# Antibody recognition of a RelE/StbE family toxin

The target was an addiction module toxin of the RelE/StbE family from Bacteroidales, or possibly one domain of it.

Target sequence: MRIVWTEQAQEDMDKIYAFWHLQNAQYAVKLYNSFINEAERLLSFPQIGQLENLLQHRSENFRSLVINEHNKLIYTVEGEDIVIHMVWDCRQNPKKLIKKV

Starting antibody Fv, numbered sequentially along each chain: VH: EVQLQESGPSLVKPSQTLSLTCSVTGDSITNDGWSWIRKFPGNKLEYMGYIDSDGRTAYHPSLKSRISITRDTSKNQHYLQLSSVTTEDTATYYCANFLLNYWGEGTLVTVSA VL: DIVLTQSPATLSVTPGDSVSLSCRASQSVGVLLHWYQQKSHESPRLLIKYKTVLYSGIPSRFSGSGSGTDFTLSINSVETEDFGMYFCQQSSSLISTFGGGTKLEIK

However plausible they seem, all structures and binding effects described here were computed, not measured.

## The light chain and heavy CDR-H2

The first design changed light glycine 30 to leucine, lysine 49 to isoleucine and serine 56 to glycine. It was predicted to be strongly deleterious, and the starting antibody remained the incumbent, the best design so far. No reliable pose emerged. Light Lys49 had formed a salt bridge with target Asp14, whereas the other two residues had only grazed the toxin. Losing that charge pair was a plausible cause, though the three changes were not separated.

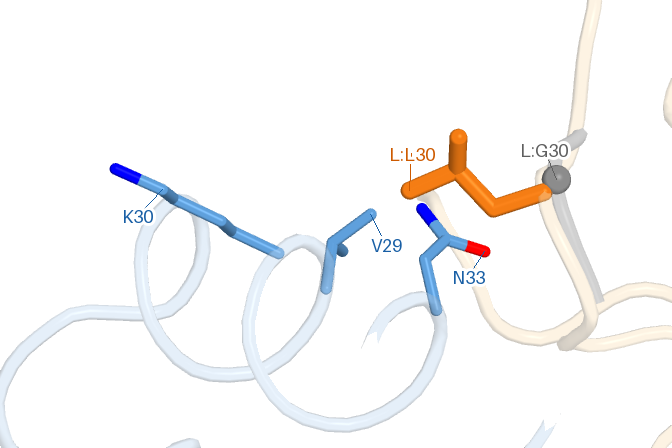
Light glycine 30 to leucine, laid onto the earlier pose near target Val29, Lys30 and Asn33, with the old side chain gray, the new one orange and target residues blue. In every panel, a dashed line is a polar contact in that particular model; a bond that most other predictions lack is treated as absent in the text.

Changing heavy aspartate 52 to leucine had a positive predicted effect, and this design became the incumbent. Both side chains rested against target Leu22, but leucine offered a nonpolar partner, probably avoiding the cost of stripping water from a carboxylate. Nearby, heavy Tyr50 gained packing on target His21, while light Leu94 reached Leu22 and made a backbone hydrogen bond with His21.

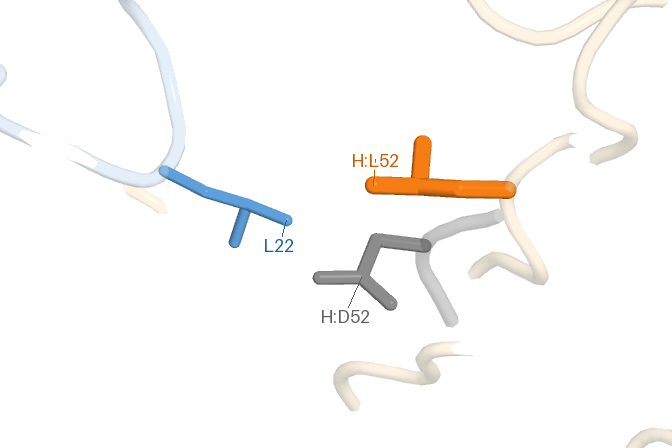
Heavy aspartate 52 to leucine, beside target Leu22.

Light valine 53 to isoleucine, in CDR-L2, was expected to hurt and was set aside. The longer side chain kept valine's contacts with target Trp5 and Gln10 and added Ile36. That apparent gain in packing did not explain the outcome.

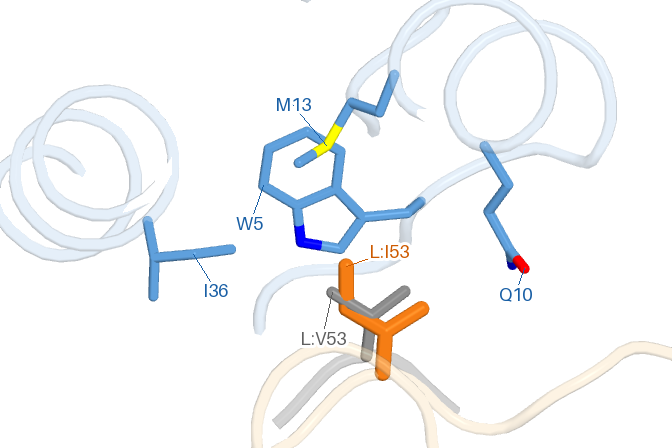
Light valine 53 to isoleucine, among target Trp5, Gln10, Met13 and Ile36.

The next design paired heavy leucine 52 to serine with light valine 53 to isoleucine. By the model, it was less likely to bind than the incumbent, which stayed. Small, polar serine hardly reached target Leu22, and light Leu94 lost that contact too, consistent with a preference for nonpolar bulk there. However, isoleucine, which again added target Ile36, had been unfavorable alone, so serine's share was uncertain.

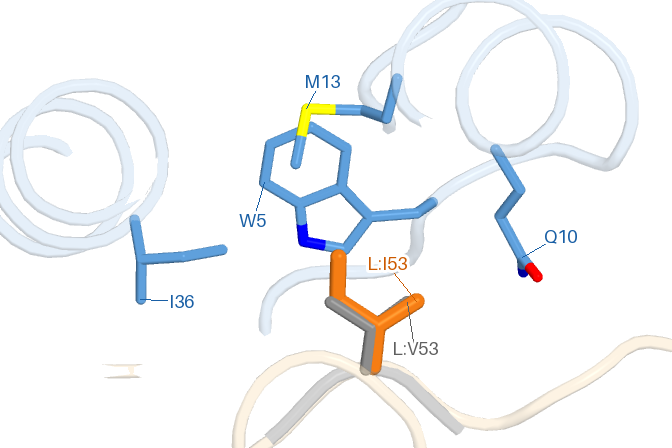
Light valine 53 to isoleucine, from the paired design, with target Trp5, Gln10, Met13 and Ile36.

## CDR-L1 and its neighboring loops

Light valine 31 to threonine was expected to reduce affinity and was not kept. Valine had packed against target Tyr32, Asn33 and Ile36. Threonine preserved the Ile36 contact and a backbone hydrogen bond with Asn33, and added another bond to Asn33, but no longer packed on that residue or Tyr32. Because the two side chains are similar in shape, the result suggested that a methyl group was worth more here than a hydroxyl.

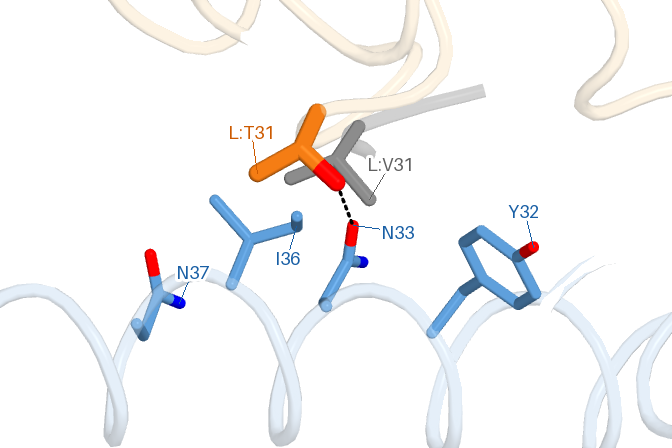
Light valine 31 to threonine, facing target Tyr32, Asn33, Ile36 and Asn37.

Light valine 29 to threonine was predicted to be neutral, leaving the incumbent in place. Either residue merely brushed the target's own Val29, so the added polarity probably had little interface to disturb.

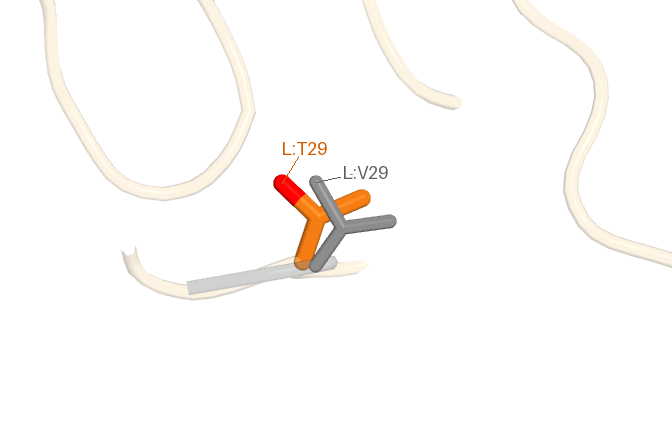
Light valine 29 to threonine, with no target residue close enough to be drawn.

For light valine 53 to glycine, serine 93 to histidine and leucine 94 to arginine together, the predicted effect was strongly negative. The design yielded no trustworthy pose and was dropped. Glycine removed the side chain that had met target Trp5 and Gln10, histidine added bulk near target His21, and arginine put a charge where leucine had touched target Leu22. Any of these could have contributed.

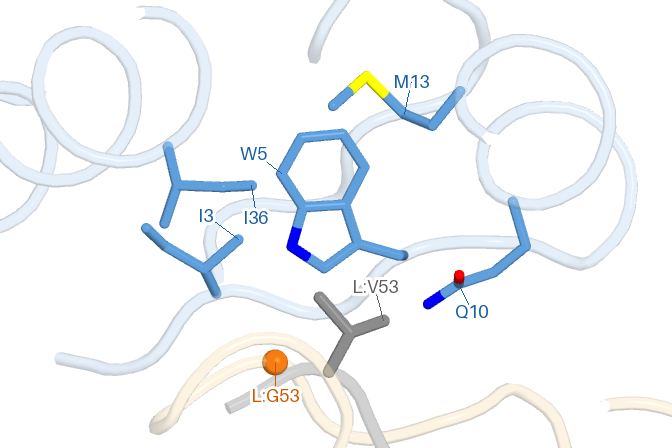
Light valine 53 to glycine, near target Ile3, Trp5, Gln10, Met13 and Ile36.

Light tyrosine 55 to tryptophan, combined with light serine 91 to tyrosine, was expected to enhance affinity, and both changes entered the incumbent. Where tyrosine 55 had skimmed target Gln10, the broader tryptophan ring lay against Gln10 and Asp14. Light Tyr91 retained serine's backbone hydrogen bond with target Tyr17 and added packing on His21, which heavy Tyr50 and Phe98 relinquished. Light Tyr50 also gained contact with Tyr17. Both larger rings plausibly filled unused space, although this design could not divide the credit.

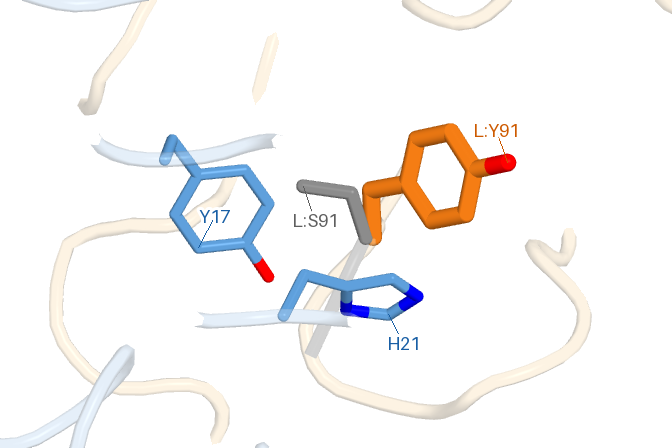
Light serine 91 to tyrosine, beside target Tyr17 and His21.

## The heavy CDR-H3 loop

Heavy leucine 99 to arginine made the antibody much less likely to bind, by the model, and was rejected. Leucine had packed on target Asp14 and Tyr17. Arginine formed a salt bridge with Asp14 but abandoned Tyr17, as did light Tyr50, and heavy Asn101 lost its hydrogen bond to Asp14. The new charge pair apparently could not repay the disruption around an aspartate that already had partners.

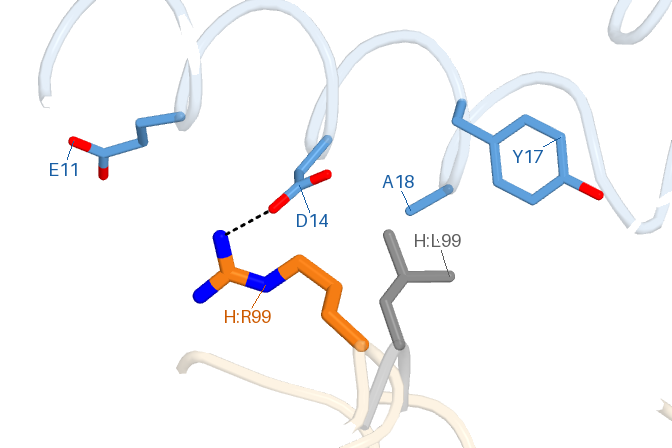
Heavy leucine 99 to arginine, near target Glu11, Asp14, Tyr17 and Ala18.

Heavy phenylalanine 98 to leucine was predicted to be beneficial and was carried forward. The ring had packed against target Ala18 and Leu22, which leucine only grazed. Its neighbors gained, however: heavy Leu99 reached Ala18, light Leu94 packed on target His21, and light Ser93 made a backbone hydrogen bond with His21. The smaller side chain may have let the surrounding loops settle closer.

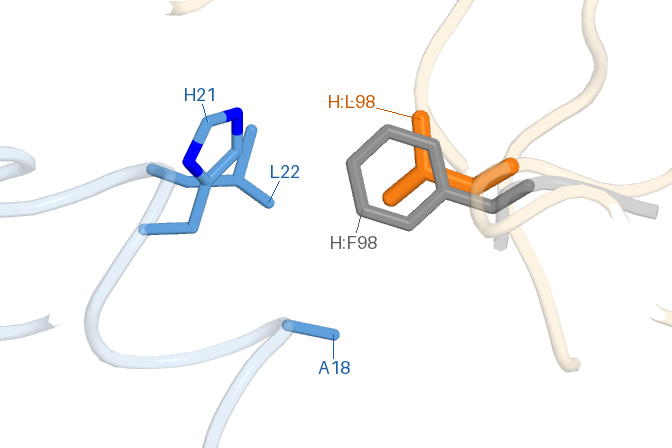
Heavy phenylalanine 98 to leucine, with target Ala18, His21 and Leu22.

## CDR-L2 and the surrounding light-chain contacts

Another design changed light lysine 51 to arginine, threonine 52 to serine and valine 53 to isoleucine. It was expected to hurt considerably, so the incumbent stood. Arginine formed a salt bridge with target Glu40, which lysine by then scarcely reached. Isoleucine extended valine's Trp5 contact to target Gln10 and Ile36, and serine stayed as peripheral as threonine. Meanwhile, light Tyr50 lost target Tyr17 and Ile36, and heavy Leu99 lost Ala18. These losses may have outweighed the local gains.

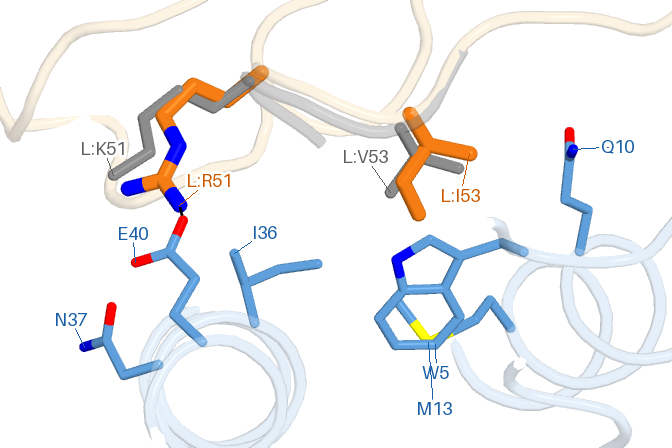
Light valine 53 to isoleucine and lysine 51 to arginine, near target Trp5, Gln10, Met13, Ile36 and Glu40.

The predicted effect of light tyrosine 50 to phenylalanine was strongly negative, and tyrosine was retained. It had hydrogen-bonded to target Asp14 and the backbone of Met13 while packing on Met13, Tyr17, Tyr32 and Ile36. Phenylalanine lost both bonds and the Tyr17 contact. The hydroxyl, the only chemical difference, therefore seemed to anchor the ring across these helical residues.

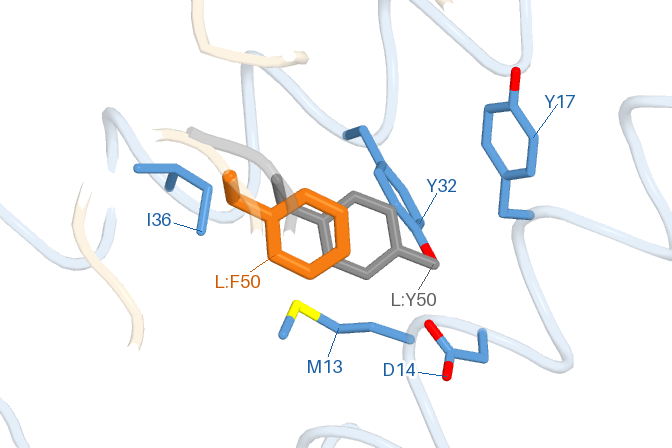
Light tyrosine 50 to phenylalanine, amid target Met13, Asp14, Tyr17, Tyr32 and Ile36.

Light tyrosine 91 to phenylalanine was expected to reduce affinity sharply and was discarded. Both residues packed on target His21 and made a backbone hydrogen bond with Tyr17, so their own contacts did not explain the difference. Elsewhere, heavy Leu99 lost target Ala18 and light Tyr50 lost Tyr17, hinting at an indirect role for the hydroxyl.

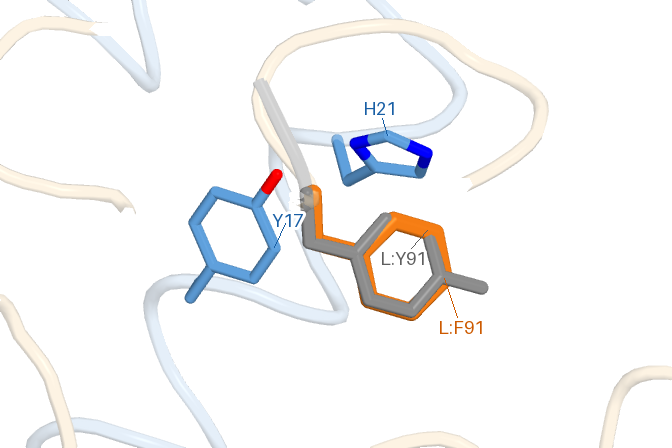
Light tyrosine 91 to phenylalanine, beside target Tyr17 and His21.

Light leucine 32 to isoleucine, lysine 51 to arginine and valine 53 to isoleucine were together expected to help, and this design became the incumbent. Light Ile32 added target Tyr32 to leucine's contacts with Tyr17 and Val29. Arg51 bridged to target Glu40, Ile53 reached beyond Trp5 to target Met13 and Ile36, and light Ser56 gained a hydrogen bond to target Glu7. The unfavorable design sharing Arg51 and Ile53 had carried light Ser52 and Leu32. Restoring threonine, introducing Ile32, or both had therefore reversed the outcome.

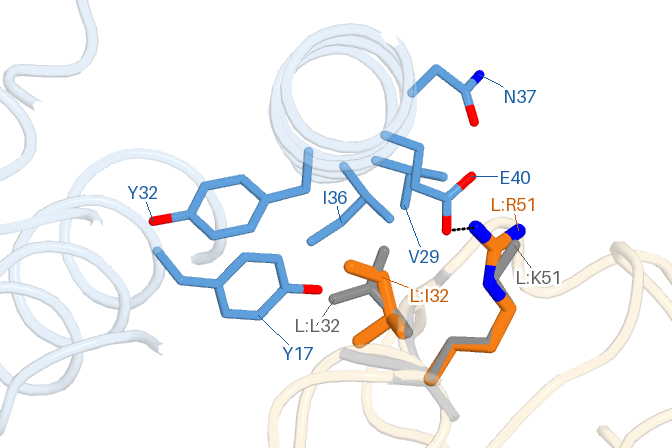
Light leucine 32 to isoleucine and lysine 51 to arginine, with target Tyr17, Val29, Tyr32, Ile36 and Glu40.

Light leucine 54 to tyrosine was predicted to be highly deleterious and went no further. Its backbone hydrogen bond with target Gln10 survived, but the pose shifted. Light Tyr50 lost its bond to target Asp14 and its packing on Tyr17, and heavy Leu99 left Ala18. The bulkier ring may have disturbed the seating of the loop without offering any new contact of its own.

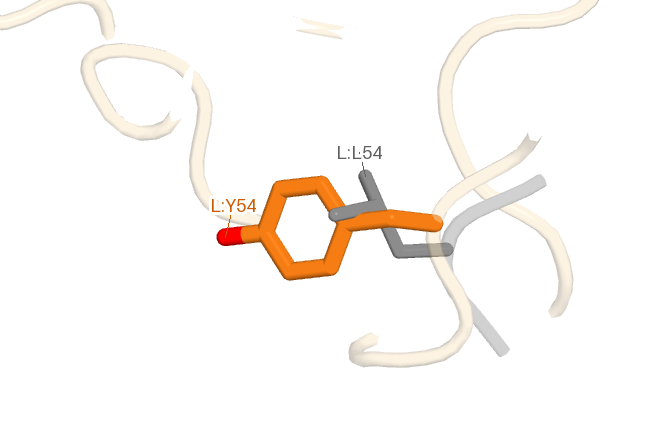
Light leucine 54 to tyrosine, with no target residue near enough to be shown.

With light arginine 51 to lysine and tyrosine 91 to leucine, the model made binding far less likely, and neither change was adopted. Lysine held no stable target contact in place of the Glu40 salt bridge. Leucine still packed on target His21 but lost tyrosine's backbone hydrogen bonds with Tyr17 and His21, while heavy Leu99 lost Tyr17 and Ala18. Two separate regions had given up contacts, so neither change could be blamed alone.

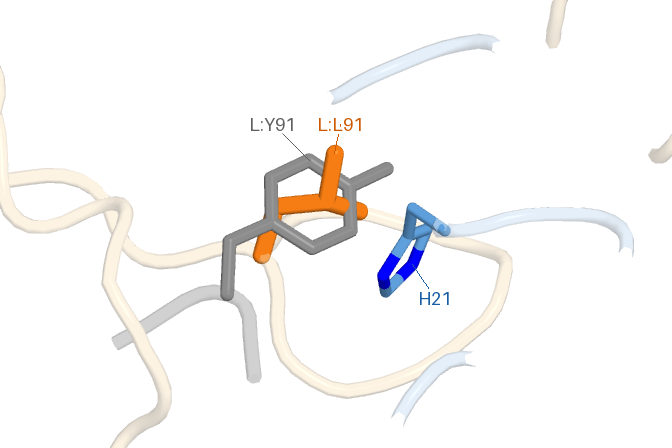
Light tyrosine 91 to leucine, beside target His21.

Reverting light tryptophan 55 to tyrosine had a negative predicted effect, so tryptophan stayed. Packing on target Gln10 and Asp14 dwindled to a glancing contact with Gln10, and light Ser56 lost its hydrogen bonds with target Glu7 and Gln10. This single change supported a contribution from tryptophan itself, probably through both its larger surface and the positioning of its neighbor.

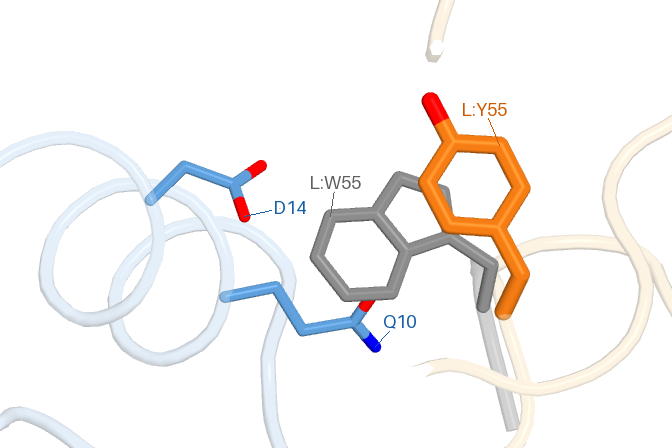
Light tryptophan 55 to tyrosine, against target Gln10 and Asp14.

Light tyrosine 50 to histidine, with isoleucine 53 to leucine, was expected to reduce affinity greatly and did not displace the incumbent. Histidine hydrogen-bonded to target Tyr32 and packed on Tyr32 and Ile36, but lost Met13, Tyr17 and the bond to Asp14. Leucine kept only target Trp5. The changes were not separated, although the result agreed with the earlier sign that light position 50 needed tyrosine's reach and hydroxyl.

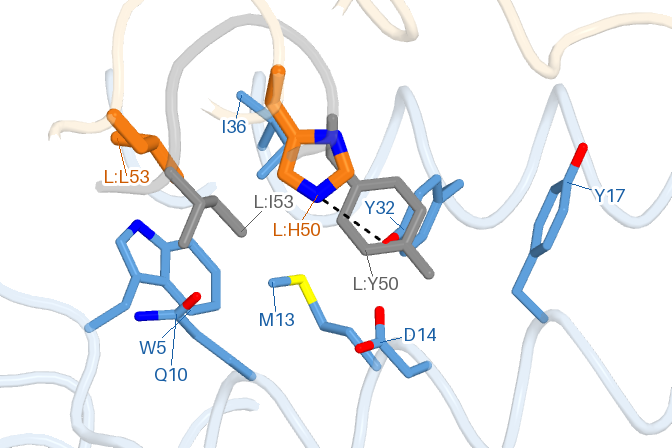
Light tyrosine 50 to histidine and isoleucine 53 to leucine, among target Trp5, Met13, Asp14, Tyr17, Tyr32 and Ile36.

## The interface as a whole

The best design carried heavy Leu52 and Leu98 with light Ile32, Arg51, Ile53, Trp55 and Tyr91. Its interface was modelled with confidence, and it was predicted to be far more likely to bind than the starting antibody.

Final sequence: VH: EVQLQESGPSLVKPSQTLSLTCSVTGDSITNDGWSWIRKFPGNKLEYMGYILSDGRTAYHPSLKSRISITRDTSKNQHYLQLSSVTTEDTATYYCANLLLNYWGEGTLVTVSA VL: DIVLTQSPATLSVTPGDSVSLSCRASQSVGVILHWYQQKSHESPRLLIKYRTILWSGIPSRFSGSGSGTDFTLSINSVETEDFGMYFCQQYSSLISTFGGGTKLEIK

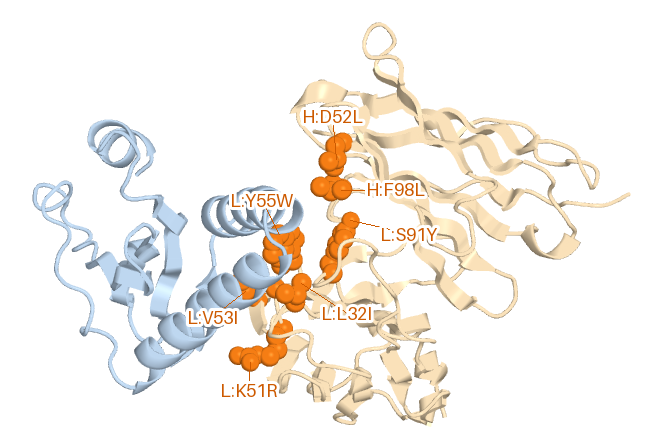
The final complex, with the target pale blue, the antibody pale orange and side chains that differ from the start as orange spheres.

The predictions favored a close, largely nonpolar fit against the toxin's helices, secured by well-placed polar groups. Light position 50 called for tyrosine, spanning target Met13, Tyr17, Tyr32 and Ile36 and bonding to Asp14. Light 91 favored tyrosine at target His21, and light 55 tryptophan over Gln10 and Asp14. Leucine suited heavy 52 beside target Leu22, heavy 99 against Tyr17 and Ala18, and heavy 98, where it outperformed a larger ring. Valine suited light 31. Light Lys49 and Arg51 supplied positive partners for target Asp14 and Glu40, though neither was tested alone, and Arg51, Ile32 and Ile53 were favored only as a set.

The predictions argued against removing the hydroxyl from light Tyr50 or Tyr91, placing threonine at light 31, charging heavy 99 or enlarging light 54 to tyrosine. An extra hydrogen bond or salt bridge was a poor trade when it came with lost packing, especially on target Tyr17 and Ala18.